# Fitting a minibinder to a rhodanese-like protein

How does a small helical protein grip a surface made largely of leucine, alanine and glycine? Such a site offers few charges to pair with, and its small side chains leave stretches of polar backbone exposed among the nonpolar groups. This is the problem posed by our target, a rhodanese-like domain-containing protein from Silanimonas.

Target sequence: MLAMLRSLLAGPSASASVDEALAMMASGAILVDVRESSEWRAGHALGAVHVPLGDLQGQGLRTLESKGVKAGTGDIVLLICHSGMRSGLACQTLAGDAPFKAINVKGGMIAWQRAGLAMAGAR

Starting binder, 69 residues: MEELAEELERAMREMLEKYNLSRRERRFILRLIRAVREARRQGKDEKYYESLKKTYEIFKPHLEEEARQ

The two are predicted to dock like this:
């Protein structure tokens, strides 16, 4: 387990920088993009699974499973949106119900793109 | 560009062979390799390859550290 991941699990923080998120993905964390379909189609983080915030708020954990997100106790699910606001709400929506640790990606896709990290989707 | 893509893919394949990576770590590296191959097929520009390289370089030290333990 990466030292960065241990620090996040031990601390009160429910958020991660894009670099921390990438390290957690290398250790098996699942990245979920909670933006709308039009935003997703315009380009998204490499390796992300698309689950719009409204679907999470309406259907909860079932939506994650239907999209192929299989995460249980001891697993980490990273949530990303444009700026970090919607994904912060998604983390709150999952708190108390999810068997996994939900972690917000600080700065969202703005931070991801500013860091020059890999994109998938449109073009 | 072809040289950059080939060099990057080779480096990632050597990582898979050199280290005893976990199933999840291996899956992530294979995903990056597929992204390089797809980029070659689609004719992506140098900036796109640099983004893939940057992503790999962020993970590389973490993977090396895990494998040594």
């Amino acid at each position: 387990m990466l030292a960065m991941l241990r620090s996040l699990l031990a601390g009160p923080s429910a958020s991660a920088s894009v670099d921390e998120a990438l390290a957690m993905m290398a250790s098996g964390a699942i990245l979920v993009d909670v933006r709308e379909s039009s935003e997703w189609r315009a380009g998204h983080a490499l390796g992300a699974v698309h689950v719009p915030l409204g679907d999470l708020q309406g259907q909860g954990l079932r939506t994650l499973e239907s999209k192929g997100v299989k995460a249980g106790t001891g697993d980490i699910v990273l949530l990303i949106c444009h700026s970090g606001m919607r994904s912060g709400l998604a983390c709150q929506t999952l708190a108390g119900d999810a068997p996994f640790k939900a972690i917000n990606v600080k700065g969202g896709m703005i931070a991801w793109q500013r860091a020059g990290l890999a994109m998938a989707g449109a073009r | 560009m072809e040289e950059l893509a080939e060099e990057l893919e080779r480096a990632m394949r050597e990582m898979l062979e050199k280290y005893n990576l976990s199933r999840r770590e291996r899956r992530f590296i294979l995903r990056l390799i597929r992204a390089v191959r797809e980029a070659r097929r689609q004719g992506k520009d140098e900036k796109y390859y640099e983004s893939l390289k940057k992503t790999y370089e962020i993970f590389k030290p973490h993977l090396e550290e895990e494998a040594r333990q």

All the structures and effects on binding described here are computed by a structure prediction model, and none is measured in a laboratory. Each step edits the running best and is compared with it.

## 1. Position 54

The model cannot place the starting binder reliably, so Lys54, in its third helix, has no known partner. What does leucine in place of Lys54 do?

Predicted affinity is lower, and the starting design stays. The variant has no dependable placement either, so contacts cannot explain the difference.

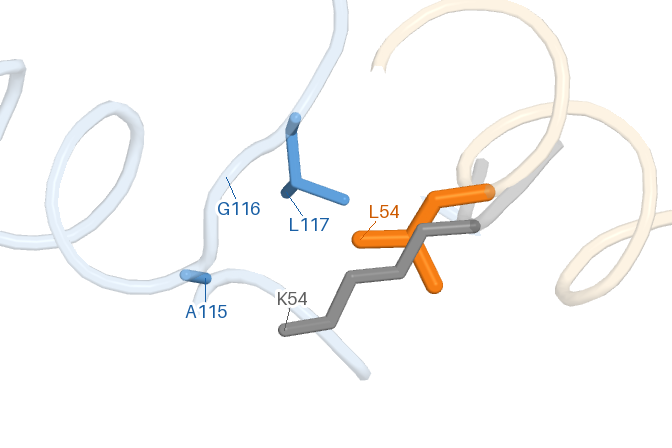
Leucine (orange) in place of the binder's Lys54 (gray), with target residues Ala115, Gly116 and Leu117 in blue. These views use one predicted model apiece and draw its polar contacts as dashes; only those that persist from model to model count as bonds in the text.

## 2. Position 31

Arg31, in the binder's second helix, likewise has no contacts we can trust. How does serine in place of Arg31 fare?

The calculation favors it strongly, and it becomes the running best. The binder now takes a definite position, with Ser31 just grazing the target's Leu46 and Gly47. Since serine contributes so little contact, the gain probably comes from removing a long, charged side chain that obstructs the approach to this loop.

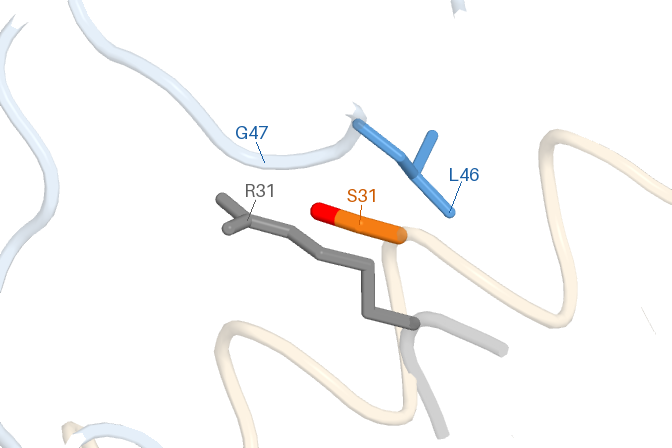
Serine in place of Arg31, with target Leu46 and Gly47.

## 3. Positions 48 and 66

In the binder's third helix, Tyr48 hydrogen-bonds to the backbone of target Met119, while Glu66 rests against target Ser27 and hydrogen-bonds to it. What follows from methionine in place of Tyr48 and tyrosine in place of Glu66?

The pair is much less likely to bind, by the model, which can no longer settle on a placement. Losing either hydrogen bond could be responsible.

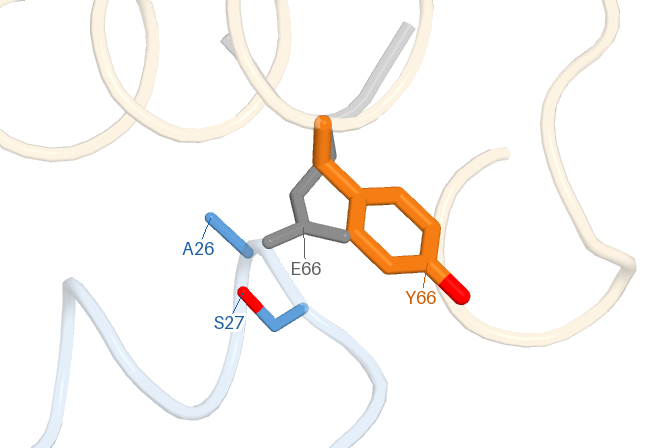
Tyrosine in place of Glu66, with target Ala26 and Ser27.

## 4. Positions 25 and 59

Two binder residues meet target Ala26: Glu25 brushes it from the second helix, and Phe59 leans on it from the third. What if we have serine in place of Glu25 and methionine in place of Phe59?

Predicted affinity is higher, and both edits join Ser31 in the running best. Ser25 hydrogen-bonds to the backbone of target Ala26, and Met59 lies across target Leu22, Met25 and Ala26. Binder Arg24 and Leu52 gain contacts, while Phe28 and Ala35 lose some. A short hydroxyl side chain plausibly suits exposed backbone, and a flexible nonpolar one an uneven helix face, but neither edit can be credited separately.

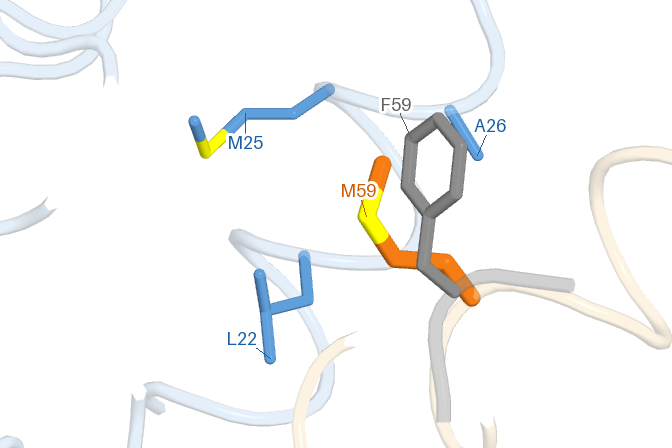
Methionine in place of Phe59, with target Leu22, Met25 and Ala26.

## 5. Position 24

From the binder's second helix, Arg24 forms a salt bridge with target Asp75, hydrogen-bonds to the target backbone at Gly28 and Lys70, and lies against target Gly28 and Ile30. How does lysine in place of Arg24 compare?

It is predicted to bind more weakly. Lysine keeps the salt bridge and the Lys70 bond but loses the Gly28 bond and the Ile30 contact, and binder Leu52 and Thr55 also lose packing. Charge alone seems insufficient: arginine's longer reach and broad guanidinium group probably matter too.

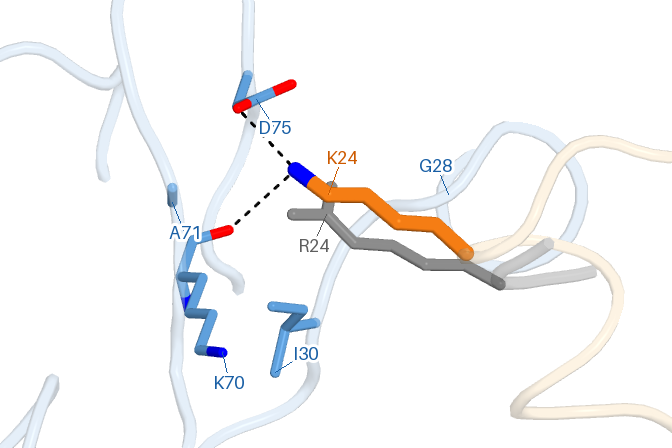
Lysine in place of Arg24, with target Gly28, Ile30, Lys70 and Asp75.

## 6. Positions 35 and 65

Ala35, in the binder's second helix, only skims target Leu46, and Glu65, in the third, has no lasting partner. What comes of valine in place of Ala35 with arginine in place of Glu65?

This variant is heavily disfavored by the calculation. Val35 makes fuller contact with Leu46 and Arg65 stays unengaged, so the contacts do not explain the drop. Valine's poor fit to helices or the charge reversal might contribute.

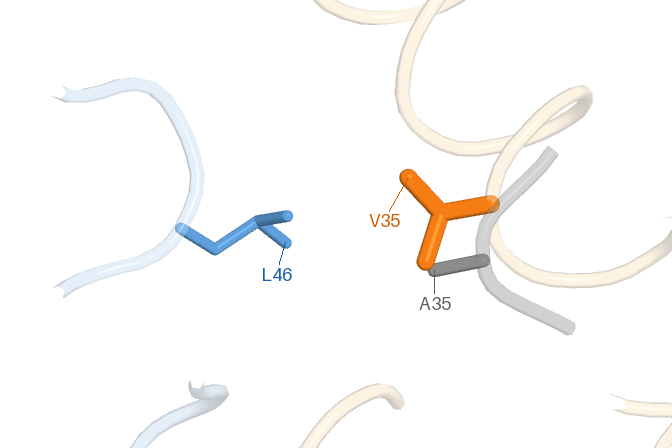
Valine in place of Ala35, with target Leu46.

## 7. Positions 59 and 62

Binder Met59 covers target Leu22, Met25 and Ala26, and His62, a turn along the same helix, touches target Ala23. What happens with tyrosine in place of Met59 and methionine in place of His62?

Predicted affinity is far lower, and no reliable complex emerges. Tyrosine may be too bulky and polar for this patch, although the loss of histidine could matter as much.

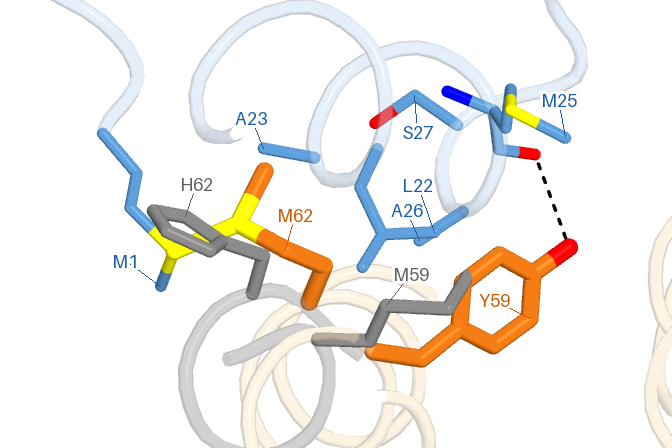
Tyrosine in place of Met59 and methionine in place of His62, with target residues including Leu22, Ala23, Met25 and Ala26.

## 8. Positions 48 and 54

Binder Tyr48 hydrogen-bonds to the backbone of target Met119, and binder Lys54 now touches target Ala115 and bonds to its backbone. What about aspartate in place of Tyr48 and leucine in place of Lys54?

By the model, binding is much less likely. Leu54 settles against target Gly116 and Leu117, but Asp48 finds no steady partner, both backbone bonds vanish, and binder Leu52 and Thr55 lose packing. Aspartate is probably too short to span the gap that tyrosine crosses, though the blame may be shared.

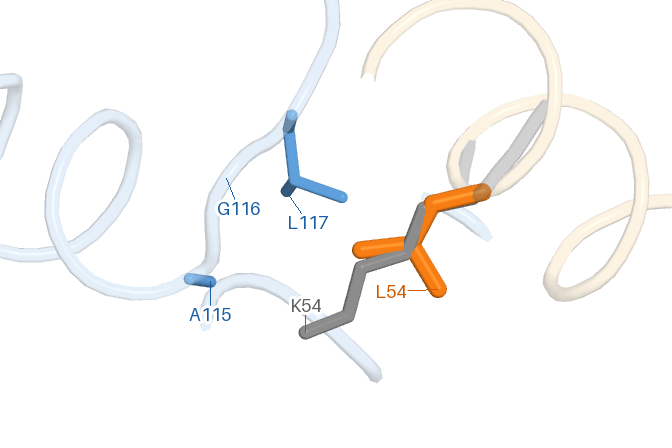
Leucine in place of Lys54, with target Ala115, Gly116 and Leu117.

## 9. Positions 24 and 59

Binder Arg24 engages target Gly28, Ile30, Lys70 and Asp75, while binder Met59 covers target Leu22, Met25 and Ala26. Where do asparagine in place of Arg24 and phenylalanine in place of Met59 take us?

The calculation disfavors them. Phe59 touches the same residues as methionine, and binder Arg27 gains a bond to the backbone of target Gly47. Asn24, however, keeps only Gly28 and Ile30, so its short reach is a likely, though unproven, cause.

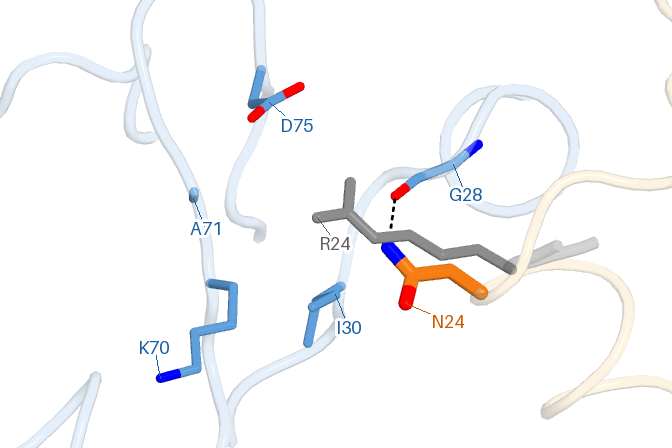
Asparagine in place of Arg24, with target Gly28, Ile30, Lys70 and Asp75.

## 10. Positions 59 and 66

Binder Met59 occupies that same nonpolar patch, and binder Glu66 rests on target Ser27. What is the effect of glutamate in place of Met59 and asparagine in place of Glu66?

The design is predicted to bind more weakly. Both new residues hydrogen-bond to the backbone of target Ala26, and Asn66 also bonds to Ser27, but Glu59 lacks the contact with target Met25. The cost of stripping water from a carboxylate beside nonpolar groups may outweigh the added bonds.

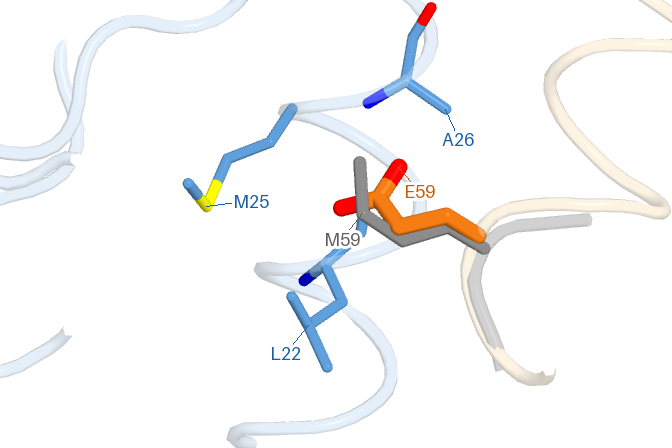
Glutamate in place of Met59, with target Leu22, Met25 and Ala26.

## 11. Positions 35 and 44

Binder Ala35 skims target Leu46, and Lys44, in a binder loop, makes glancing contact with target Ala122 and Arg123. How do arginine in place of Ala35 and proline in place of Lys44 perform?

Predicted affinity is lower. Arg35 lies against Leu46, Pro44 has no steady partner, and binder Arg24 loses its salt bridge along with its bond to target Lys70 and its packing against target Gly28. The edits may shift the binder enough to disturb a distant anchor.

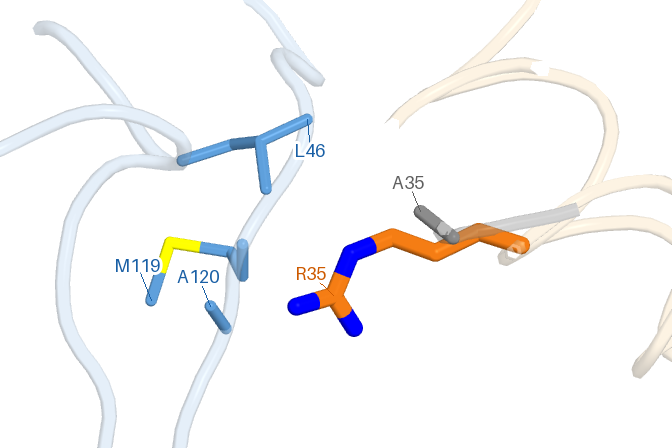
Arginine in place of Ala35, with target Leu46, Met119 and Ala120.

## 12. Position 55

Thr55, midway along the binder's third helix, touches target Leu22 and Ala118 and hydrogen-bonds to the latter's backbone. What does methionine in place of Thr55 bring?

The edit is disfavored by the calculation. Met55 reaches a wider nonpolar cluster of target Leu22, Leu46, Trp112, Leu117 and Ala118, but the hydrogen bond goes, and binder Met59 slips off target Met25. In this sequence, the extra packing apparently does not repay those losses.

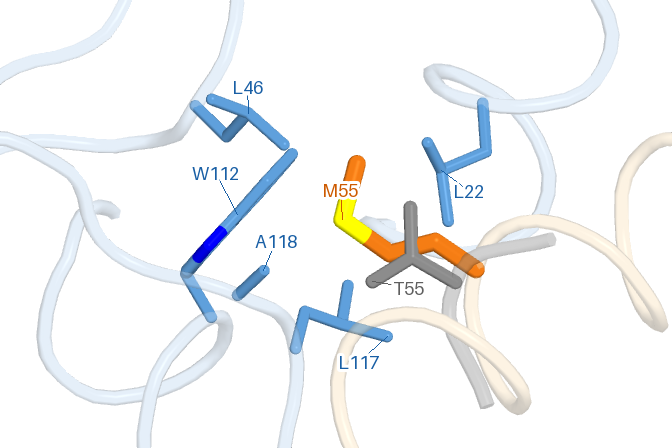
Methionine in place of Thr55, with target Leu22, Leu46, Trp112, Leu117 and Ala118.

## 13. Positions 51 and 59

In the binder's third helix, Ser51 lightly meets target Gly116, Leu117 and Ala118, and Met59 covers target Leu22, Met25 and Ala26. What should we expect from isoleucine in place of Ser51 and tyrosine in place of Met59?

Binding is predicted to be far weaker, and the binder's position becomes uncertain. The same happens with Tyr59 in step 7, which casts suspicion on tyrosine, though isoleucine could also crowd the target's loop.

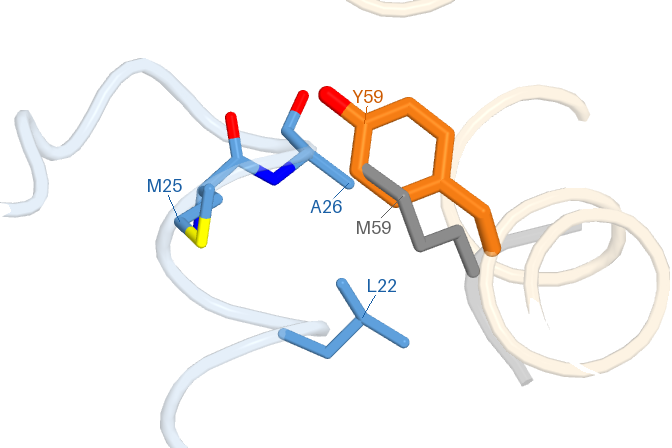
Tyrosine in place of Met59, with target Leu22, Met25 and Ala26.

## 14. Positions 24 and 58

Binder Arg24 holds its backbone bonds and its salt bridge to target Asp75, and Ile58, in the binder's third helix, sits against target Leu22. What results from tyrosine in place of Arg24 and asparagine in place of Ile58?

The variant is less likely to bind, by the model. Tyr24 touches target Gly28 and Ile30 and bonds to the target backbone at Gly68 and Lys70. Asn58 still meets Leu22, and binder Ser25 gains backbone bonds. The missing salt bridge, or a polar amide against leucine, may outweigh these gains.

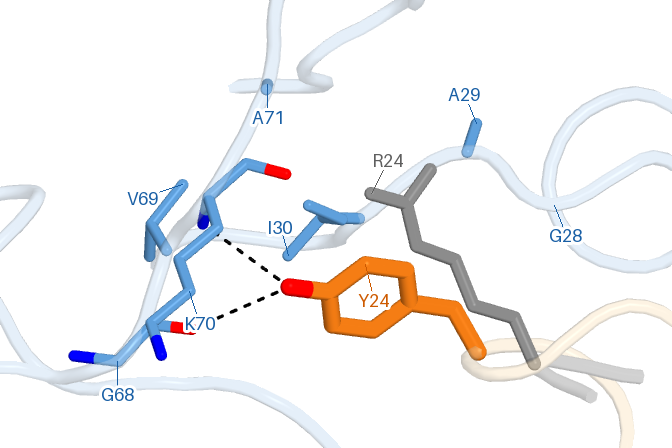
Tyrosine in place of Arg24, with target Gly28, Ile30, Gly68 and Lys70.

## 15. Position 25

Binder Ser25 hydrogen-bonds to the backbone of target Ala26. Which way does leucine in place of Ser25 move the prediction?

Predicted affinity is lower. Leucine touches Ala26, but its side chain cannot hydrogen-bond, and neighboring Arg24 loses its salt bridge to target Asp75. A small polar residue here probably both engages the backbone and leaves the arginine well positioned.

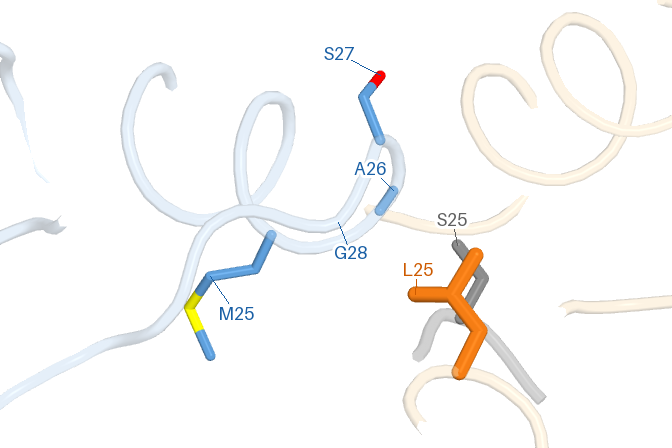
Leucine in place of Ser25, with target Met25, Ala26, Ser27 and Gly28.

## 16. Positions 55 and 60

Binder Thr55 touches target Leu22 and bonds to the backbone of target Ala118, while Lys60, in the same binder helix, has no lasting target contact. What do methionine in place of Thr55 and aspartate in place of Lys60 do together?

The design is predicted to bind much more tightly and becomes the running best. Met55 meets the same cluster as in step 12. Binder Phe28 and Ala35 gain contact with target Leu22 and Leu46, respectively, and the bond to target Gly28 passes from binder Arg24 to Ser25. Binder Lys54 loses its backbone bond, and Met59 again leaves target Met25.

Only Asp60 separates this design from that of step 12, so it makes the difference when Met55 is present. Yet it has no steady target contact to explain why. It may alter the binder's charge balance or how its helices sit, and its effect without Met55 is untested.

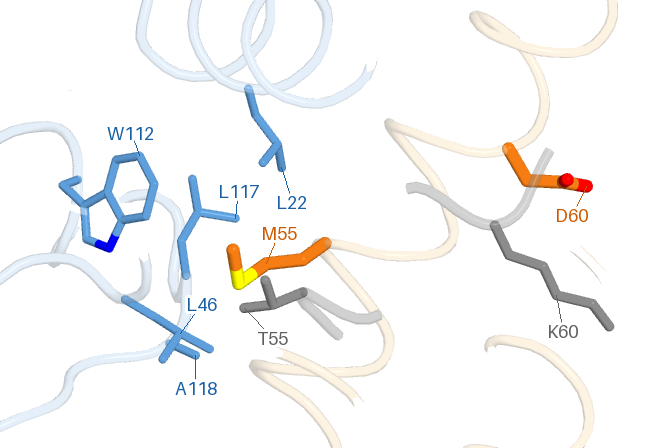
Methionine in place of Thr55 and aspartate in place of Lys60, with target Leu22, Leu46, Trp112, Leu117 and Ala118.

## 17. Positions 48 and 59

Binder Tyr48 still bonds to the backbone of target Met119, and binder Met59 now rests on target Leu22 and Ala26. How does the model judge histidine in place of Tyr48 and proline in place of Met59?

The pair is strongly disfavored by the calculation, which finds no trustworthy arrangement. Proline probably distorts the third helix, and histidine may fall short of Met119.

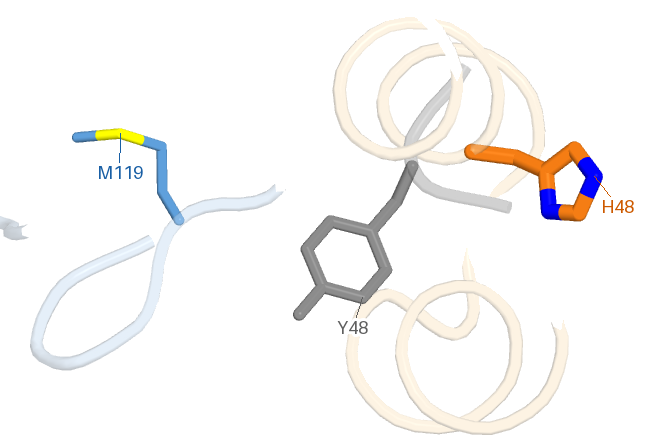
Histidine in place of Tyr48, with the variant laid onto the earlier design's pose and target Met119 drawn.

## What the predictions favor

The best design overall comes from step 16, with predicted affinity far higher than at the start and a confidently modelled interface. It carries the edits to Ser25, Ser31, Met55, Met59 and Asp60.

Final binder: MEELAEELERAMREMLEKYNLSRRSRRFILSLIRAVREARRQGKDEKYYESLKKMYEIMDPHLEEEARQ

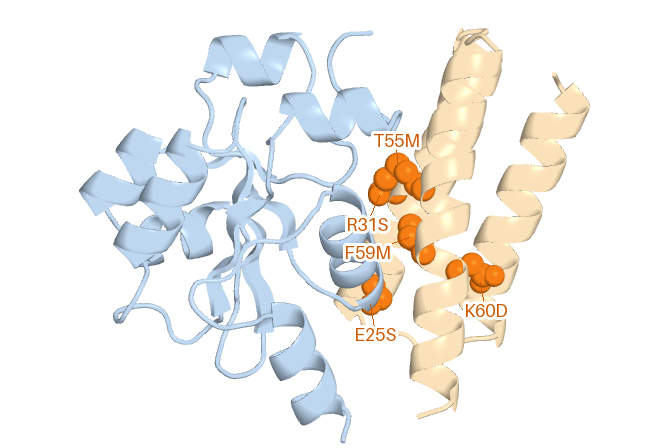
The final complex, with the target pale blue, the binder pale orange and side chains that differ from the start as orange spheres.

The predictions favor a nonpolar center. Binder Met55 reaches target Leu22, Leu46, Trp112, Leu117 and Ala118, though it is favored only when accompanied by Asp60. Around it, binder Phe28, Leu32, Leu52, Ile58, Met59 and Leu63 cover the target's leucines and alanines.

At the edges, they favor polar side chains long enough, or short enough, to meet the target's backbone. On the binder, that means arginine at 24 for target Lys70 and a salt bridge to Asp75, serine at 25 for target Ala26 and Gly28, and tyrosine at 48 for target Met119. Binder His62 and Glu66 add hydrogen bonds to target Ser27, and small residues at binder positions 31 and 35 appear to suit the loop around target Leu46.

The clearest things to avoid in the binder, by the model, are arginine at 31, lysine at 24, and leucine at 25 or 54. Paired edits also argue, less directly, against replacing Tyr48, enlarging Ala35, or putting tyrosine, glutamate or proline at 59.